A binder to this site on the DUF3718 domain-containing protein from Gammaproteobacteria faced a mixed chemical surface. Exposed strands and adjoining loops placed acidic and other polar groups beside hydrophobic side chains, so covering the nonpolar surface also meant finding partners for groups that would otherwise bond to water.

The target sequence was: MSWAIKVSVTSICFLTACCIYPVASAEQSTEFCDVLQAFVGSVKPDETRQLVFRTSWGANFKDTPGAVLLAKRCEHGDYPAAKNVCSYLMEHASAEFAAVAVKKAILCLSPASNLDDQLTINSASFSIHYGSQERGAIVDISLSEDSAVGGMALKLVADGY

The starting binder, a nanobody (VHH), was: QVQLQESGGGLVQAGGSLRLSCTASGRTFFIVTVGWFRQAPGKEREFVATVRWPSGRTDYADSVKGRFTISRDNAKNTVYLQMNSLKPEDTAVYYCAATFRLELGSVGDADYWGQGTQVTVSS

The predicted pose of the binder on its target:
Amino acid sequence: MSWAIKVSVTSICFLTACCIYPVASAEQSTEFCDVLQAFVGSVKPDETRQLVFRTSWGANFKDTPGAVLLAKRCEHGDYPAAKNVCSYLMEHASAEFAAVAVKKAILCLSPASNLDDQLTINSASFSIHYGSQERGAIVDISLSEDSAVGGMALKLVADGY
Amino acid sequence: QVQLQESGGGLVQAGGSLRLSCTASGRTFFIVTVGWFRQAPGKEREFVATVRWPSGRTDYADSVKGRFTISRDNAKNTVYLQMNSLKPEDTAVYYCAATFRLELGSVGDADYWGQGTQVTVSS
């Protein structure tokens, strides 16, 4: 009944060379998923770690010069594994990155999920149980407006158990 | 659908103790964080304490640290708030709250509420 996973994204194009669609997703999964899964996996039982990736249109951050299209910041609390996720987000963010990052995080942490290319995420607030019932983490993911700077905030919180 | 039922409120003298209980029923599998809020007359509802179901990690408002202890019994789907060294300022309706997210520090974070139980601390 609950055998939900059929085959990975490669099964969508299993028989042919048209796997670029799922392969591109898997290749992006490799880089982002590596740093994200390392972050989540590093959180020990009874420990909570987080990062907050913030964007703002224009020069709404105090130190951002005027006339910028998108300004970015990522808060990691000097936790090394969160810093690595932040480094990825800071390097690869675009104007539309927030929805892409949420979709990627879902696919990395809940690979049985199926997300349509046409899905657009303007806000989100959900939890993923990552790992097993005996050892894992609750991963809270939220995407919301950042009223302080008129932009968006992507927050990832991992709570180990 | 989750229902939260509080019990254990009442009248107590300053310096006394009470234990509140909150029992969850319904579709409780997805609950991540359970906690207590309180609302004094004419005041906004405020955070008191939380416990996370999987880890047991707790958090407290500064005003109750050292006096209140939150605990859980996952087998009974029940959370307790042991309130010691009660002060008249603790007089309020106490509400159980639950969410399927980690954060439960403000009213907007809660997905479910109980009906509340009155705690009155006389001087």
């Amino acid at each position: 009944m609950s055998w939900a996973i059929k085959v990975s994204v490669t099964s969508i194009c299993f028989l042919t060379a048209c796997c670029i669609y799922p392969v591109a997703s898997a290749e992006q999964s490799t880089e982002f998923c590596d740093v994200l899964q390392a972050f989540v996996g590093s959180v020990k039982p009874d420990e909570t770690r987080q990062l907050v990736f913030r964007t703002s249109w224009g020069a709404n951050f105090k130190d951002t010069p005027g006339a910028v299209l998108l300004a970015k910041r990522c808060e990691h609390g000097d936790y090394p594994a969160a810093k690595n996720v932040c480094s990825y987000l800071m390097e690869h963010a675009s104007a539309e990155f927030a929805a892409v990052a949420v979709k990627k995080a879902i696919l990395c942490l809940s690979p049985a999920s199926n997300l349509d290319d046409q899905l657009t995420i303007n806000s989100a607030s959900f939890s993923i149980h990552y790992g097993s019932q005996e050892r894992g983490a609750i991963v809270d993911i939220s995407l919301s407006e950042d009223s302080a700077v008129g932009g968006m905030a992507l927050k990832l919180v991992a709570d180990g158990y | 659908q989750v229902q939260l039922q509080e019990s254990g409120g009442g009248l107590v003298q300053a310096g006394g103790s009470l234990r509140l209980s909150c029992t969850a029923s319904g579709r409780t599998f997805f609950i991540v964080t359970v906690g207590w809020f309180r609302q004094a007359p004419g005041k906004e509802r405020e955070f008191v304490a939380t416990v996370r179901w999987p880890s047991g990690r707790t958090d407290y408002a500064d005003s109750v640290k050292g006096r209140f202890t939150i605990s859980r019994d996952n087998a009974k789907n029940t959370v307790y708030l042991q309130m010691n060294s009660l002060k008249p300022e603790d007089t309020a309706v106490y509400y159980c709250a639950a969410t399927f997210r980690l954060e439960l520090g403000s009213v907007g974070d809660a997905d479910y509420w109980g009906q509340g139980t009155q705690v009155t601390v006389s001087s």

All structures and binding effects described here were computed, and none was measured. A script chose the substitutions and applied them to the parent, the best design at that point. Numbering is sequential along each chain and follows no antibody scheme. Residues belong to the binder unless identified as the target's.

## Trial 1: P54A, F100R, G105L

With P54A, F100R and G105L, computed binding went down. In the parent, P54 in CDR2 lay against target I138 and Y161, the backbone of F100 in CDR3 hydrogen-bonded to target S127, and G105 had no persistent contact. The variant could not be placed reliably on the target, so its new contacts were unknown.

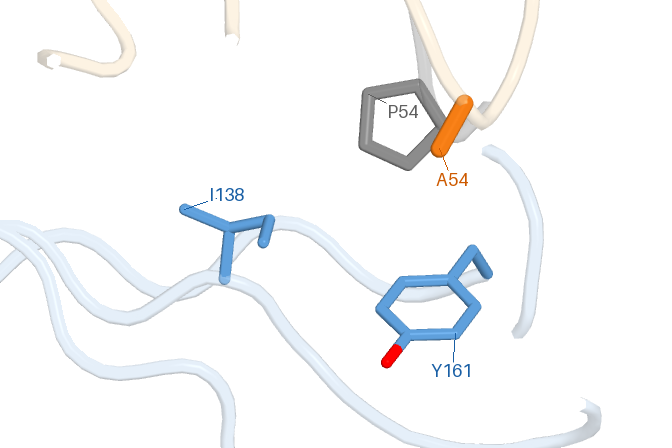
P54A overlaid on the parent's pose near target I138 and Y161, with the old side chain gray, the new one orange and target residues blue. Only one of the repeated predictions is pictured each time, with dashes for its possible hydrogen bonds; the text follows the consensus of the predictions, so the two can differ.

## Trial 2: S55D, R101A, L102A

The S55D, R101A and L102A variant underperformed in silico. S55 had hydrogen-bonded to target D159 and R101 to target S125, while L102 nestled among target I138, D140, V157 and D159. No dependable pose emerged, but lost packing and repulsion between neighboring carboxylates were both plausible costs.

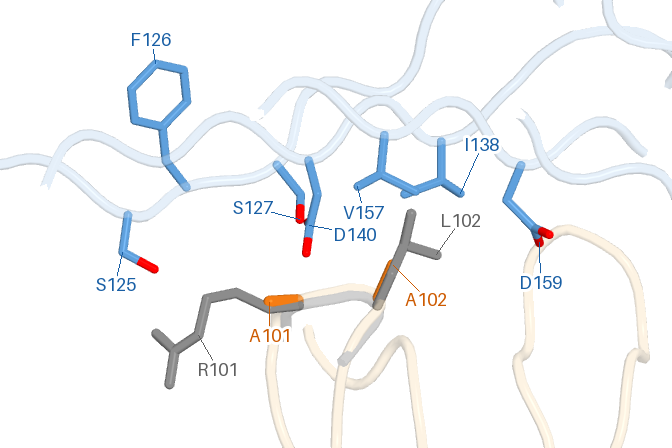
L102A and R101A overlaid on the parent's pose, with target S125, I138, D140, V157 and D159.

## Trial 3: R57H, E103H

R57H with E103H was predicted to destabilize the complex. R57 had hydrogen-bonded to the backbone of target D46, whereas E103 only grazed target D140. Histidine, shorter than arginine and mostly neutral, may have suited the acidic surroundings of position 57 less well, although the variant's placement was uncertain.

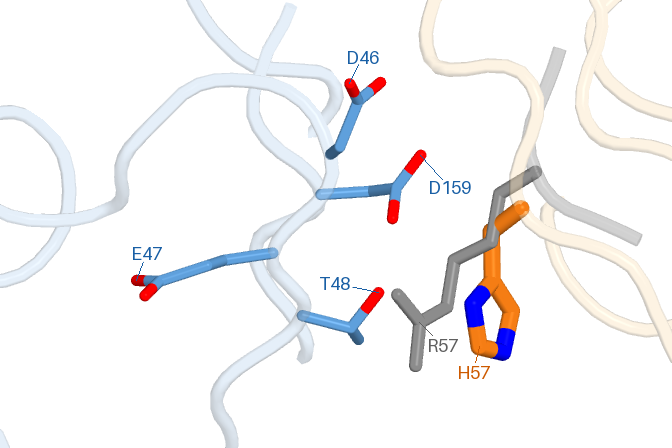
R57H with target D46, E47, T48 and D159.

## Trial 4: S55D, R57S

Pairing S55D with R57S lowered computed binding. The parent's residues had bonded to target D159 and the target D46 backbone, respectively, and the new contacts could not be established. Adding a negative charge while removing a positive one probably made CDR2 a poorer match for this acidic patch.

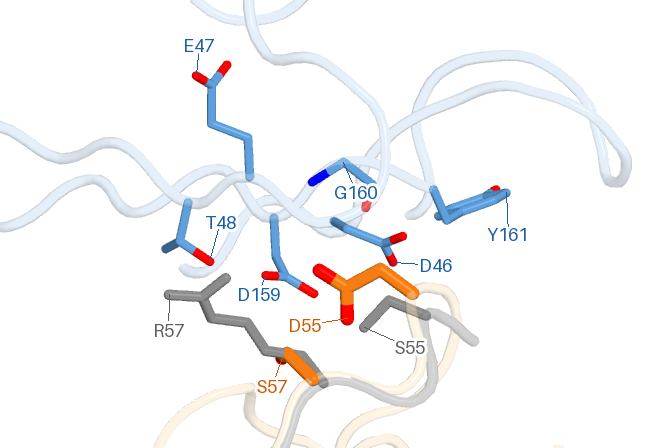
R57S and S55D superimposed on the parent's pose, beside target D46, E47, T48 and D159.

## Trial 5: R52M, S55F, R57P

Together, R52M, S55F and R57P underperformed the parent in silico. R52 had formed a salt bridge with target D159 and a hydrogen bond with target T48, alongside the bonds from S55 and R57. The modelling settled on no trustworthy arrangement, and none of the three nonpolar replacements could have supplied equivalent side-chain bonds.

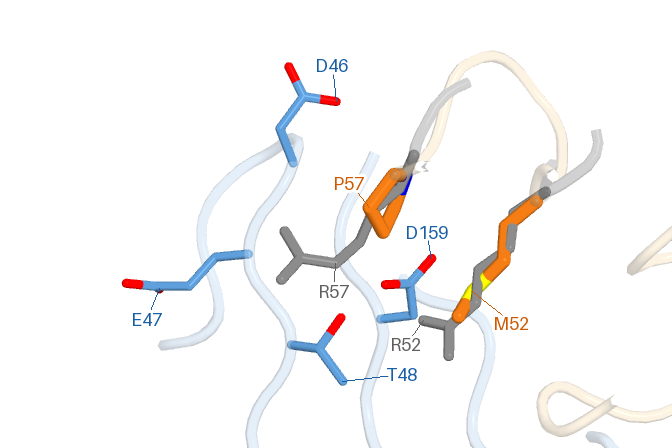
R57P and R52M laid over the parent's pose, with target D46, E47, T48 and D159.

## Trial 6: F100L, R101Y, E103Q

After F100L, R101Y and E103Q, computed binding fell. This stretch of CDR3 had run along target S125, S127 and D140, with R101 resting on the first and last of these. Losing a positive charge near the aspartate may have mattered, but the variant's geometry was too uncertain to tell.

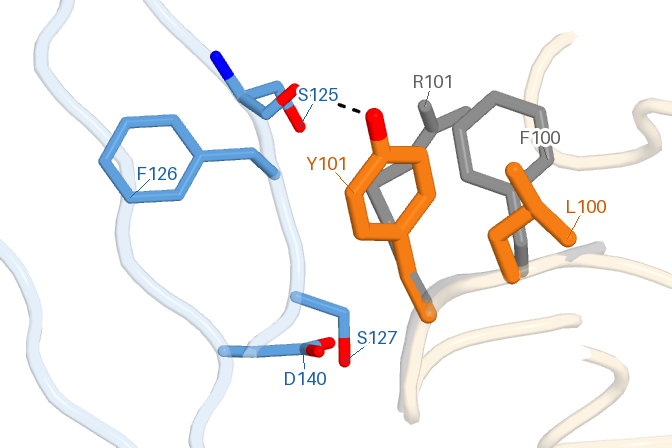
R101Y and F100L with target S125, F126, S127 and D140.

## Trial 7: S55T, R57V, L102F

The combination of S55T, R57V and L102F was predicted to destabilize the complex. Valine could not reproduce the arginine's bond to target D46, and phenylalanine may have fitted poorly where leucine met target I138 and V157. Without a reliable pose, both explanations remained inferences.

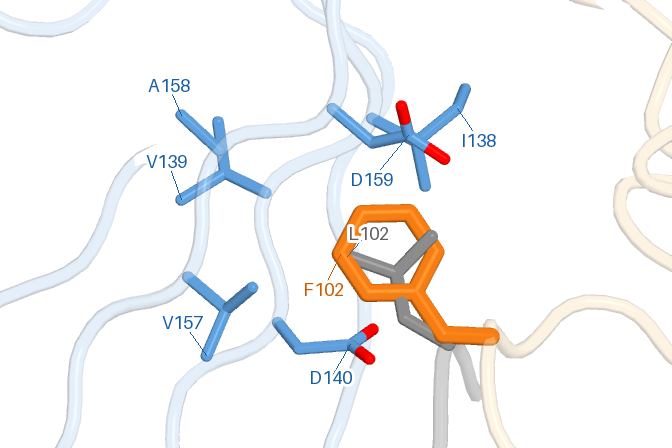
L102F with target I138, D140, V157 and D159.

## Trial 8: S55K, F100Y

S55K plus F100Y underperformed in silico, leaving the starting design as the parent. Lysine offered a charge complementary to target D159, but may have been too long to replace serine's hydrogen bond there. Whether Y100 kept the backbone bond to target S127 was unresolved, as was the variant's overall placement.

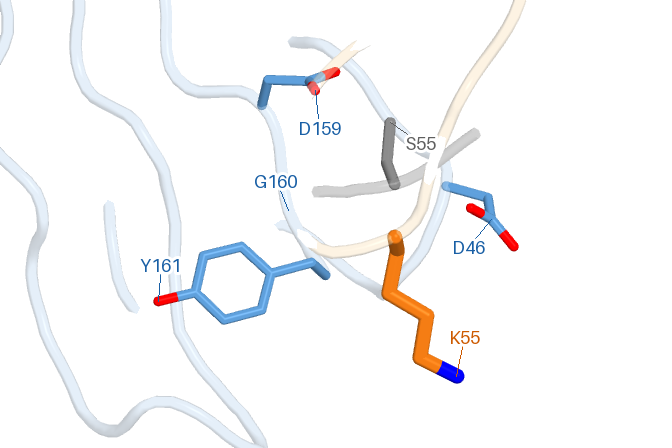
S55K with target D46, D159, G160 and Y161.

## Trial 9: P54K, D109E

With P54K and D109E, computed binding went up sharply, and the variant became the parent. Proline had offered only packing against target I138 and Y161. Lysine retained contact with that tyrosine and hydrogen-bonded to both the backbone and side chain of target Q133. Its long hydrocarbon stem and polar tip appeared to suit a nonpolar surface bordered by a polar loop. Position 109 had no lasting contact before or after, though this trial did not separate the two substitutions.

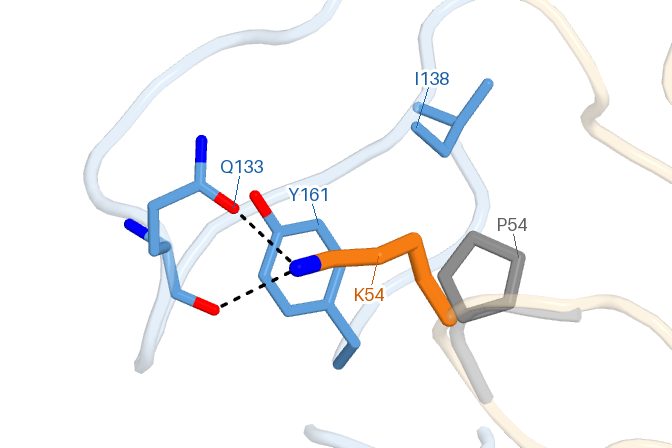
P54K with target Q133, I138 and Y161.

## Trial 10: F30S, R57K

F30S and R57K were predicted to stabilize the complex, and both were carried forward. In this parent, R57 only brushed target D46, T48 and D159. K57 hydrogen-bonded to the backbones of target P45, E47 and G160 and formed a salt bridge with target D159, a natural setting for a compact ammonium group. Position 30 made no sustained contact in either form, but could still have contributed.

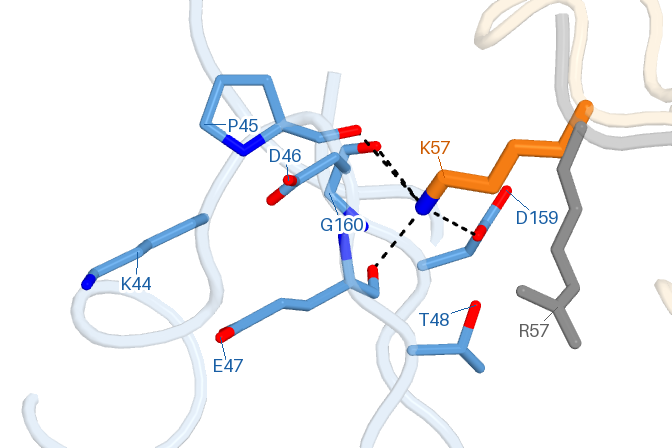
R57K with target P45, D46, E47, T48, D159 and G160.

## Trial 11: F29S, W53L, T99A

The F29S, W53L and T99A variant outperformed its parent in silico and replaced it. None of these positions, one in each CDR, engaged the target consistently before or after substitution. Their contacts therefore did not explain the gain.

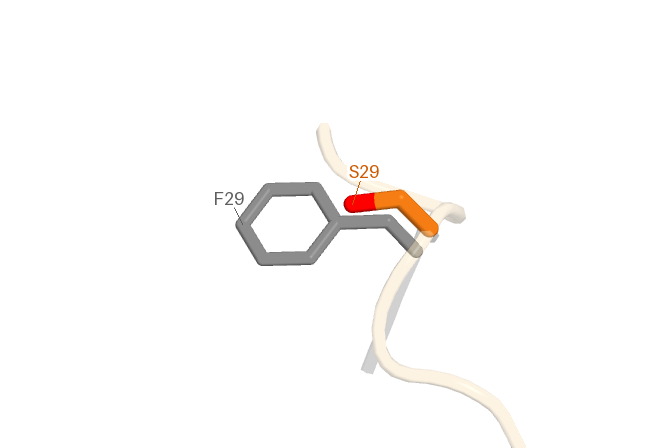
F29S, with no target residue near enough to be drawn.

## Trial 12: K54Q, G105R, G108S

K54Q, G105R and G108S left computed binding about level, and the parent was retained. Q54 kept the bond to the backbone of target Q133 and lay against target H129, I138 and Y161. The bond to the side chain of target Q133 disappeared, as did one that K57 made to target T48 in the parent. Positions 105 and 108 still lacked regular contacts. Glutamine's performance suggested that reach and hydrogen bonding mattered more than charge at position 54.

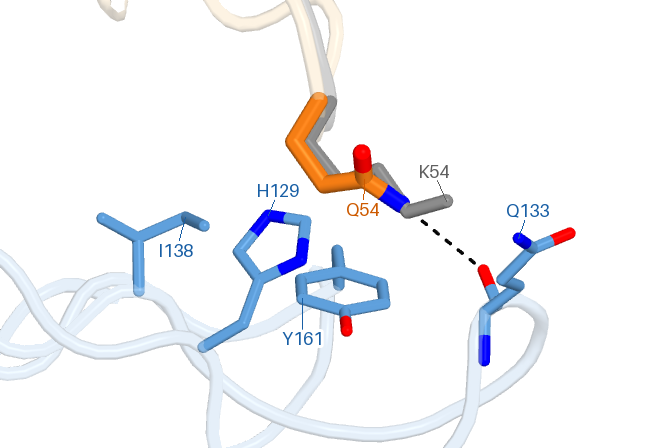
K54Q with target H129, Q133, I138 and Y161.

## Trial 13: K54P, E109D

The reversions K54P and E109D were predicted to destabilize the complex severely. Proline still rested on target I138 and Y161 but lost both bonds to target Q133, while position 109 again had no stable partner. This mirrored trial 9 in a different background.

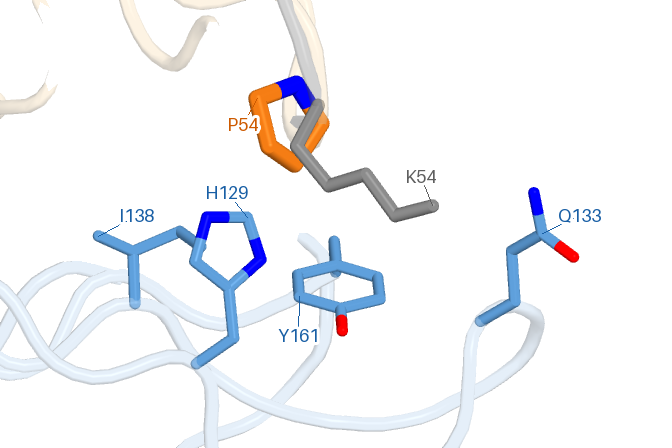
K54P with target H129, Q133, I138 and Y161.

## Trial 14: V32W, R101N

V32W with R101N reduced computed binding. V32 had only skimmed target S127 and I138, whereas tryptophan packed against target H129 and I138. N101 exchanged arginine's contacts with target S125 and F126 for hydrogen bonds to target S127 and D140. The new contacts brought no net benefit, and neither substitution could be blamed alone.

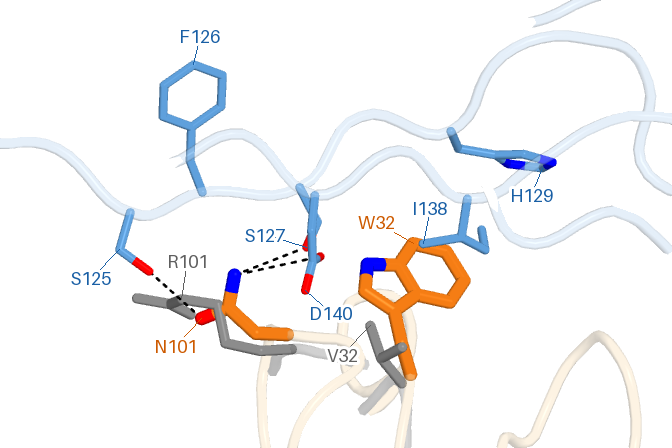
R101N and V32W with target S125, F126, S127, H129, I138 and D140.

## Trial 15: R52K, R101Y

The R52K and R101Y variant underperformed in silico by a wide margin. R52 had linked target T48 and D159, and R101 had bonded to target S125, but the variant yielded no credible binding geometry. Lysine preserved the charge at position 52, so the loss may have reflected a need for arginine's broad, planar donor group there, the tyrosine at 101, or both.

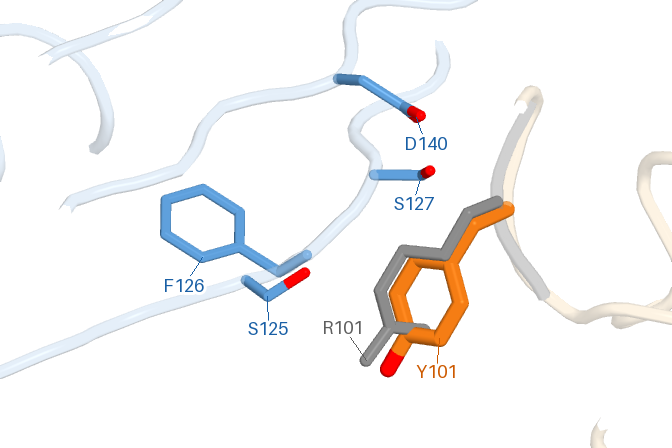
R101Y overlaid on the parent's pose, with target S125, F126, S127 and D140.

## Trial 16: K54P, K57R, F100L

With K54P, K57R and F100L, computed binding went down. P54 again lacked the bonds to target Q133. R57 kept the salt bridge to target D159 and the bond to target T48, but its backbone partners became target D46 and E47. L100 made only marginal contact with target S127, where F100 had formed a backbone bond.

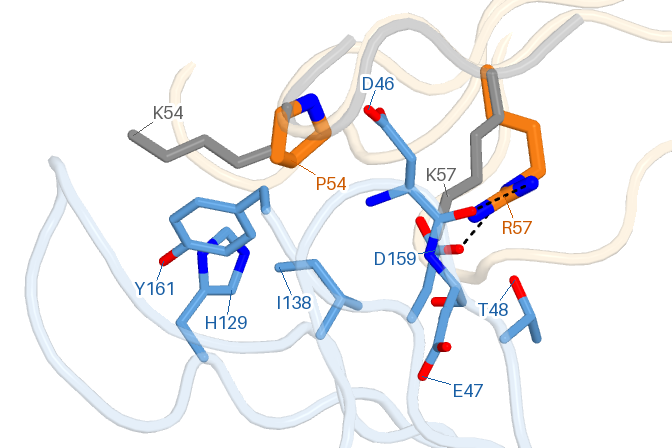
K57R and K54P with target D46, E47, T48, I138, D159 and Y161.

## Trial 17: K57R, F100L

K57R and F100L had essentially no effect on predicted stability, so the parent stood. R57 bonded to target T48, D159 and the D46 backbone, and L100 preserved the backbone bond to target S127. This variant differed from that of trial 16 only at position 54, which pointed to K54P as the cause of that decline. It also cautioned against crediting the gain in trial 10 to K57 alone.

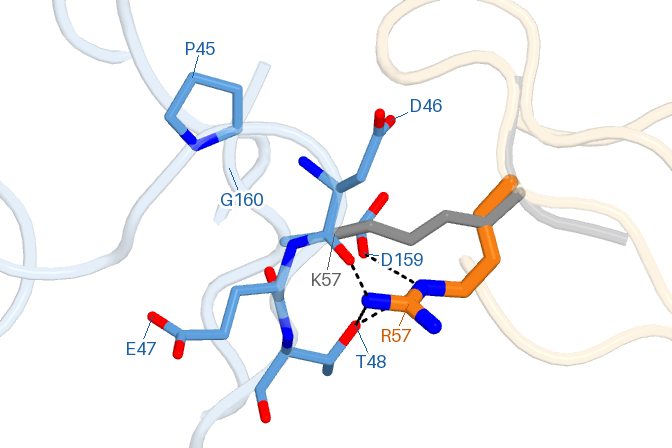
K57R with target P45, D46, E47, T48, D159 and G160.

## The resulting design

The best design came from trial 11 and carried F29S, F30S, W53L, P54K, R57K, T99A and D109E. It far outperformed the starting nanobody in silico, and its interface was predicted with moderate confidence.

Its sequence was: QVQLQESGGGLVQAGGSLRLSCTASGRTSSIVTVGWFRQAPGKEREFVATVRLKSGKTDYADSVKGRFTISRDNAKNTVYLQMNSLKPEDTAVYYCAAAFRLELGSVGEADYWGQGTQVTVSS

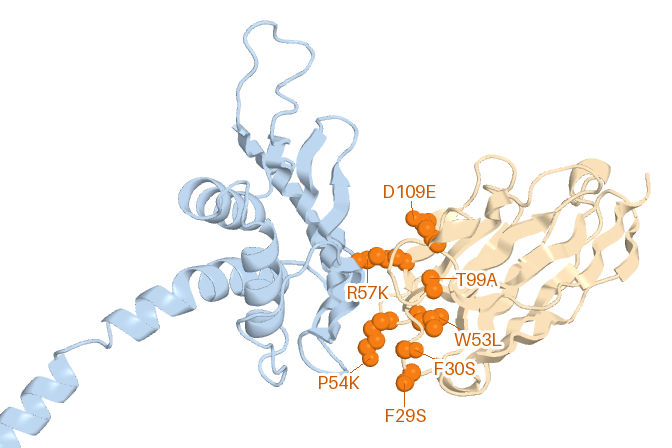
The whole final complex, with the target pale blue, the binder pale orange and side chains that differ from the start as orange spheres.

## What the predictions favored

The clearest preference was at position 54, for a long side chain with a hydrogen-bonding tip that could cross target I138 and Y161 to reach target Q133. Lysine served, and glutamine appeared tolerated. Around target T48 and D159, the favored designs had arginine at 52, a small hydroxyl at 55, and lysine or arginine at 57.

In CDR3, they had a backbone bond from position 100 to target S127, compatible with phenylalanine or leucine. R101 lay against target S125 and F126, and L102 covered target I138 and V157 while its backbone bonded to target D140.

The predictions disfavored proline at 54, along with variants that removed positive charge from CDR2, added an acid beside target D159, or replaced R52, S55, R101 or L102. These latter substitutions were made only in combinations, so their individual costs remained uncertain.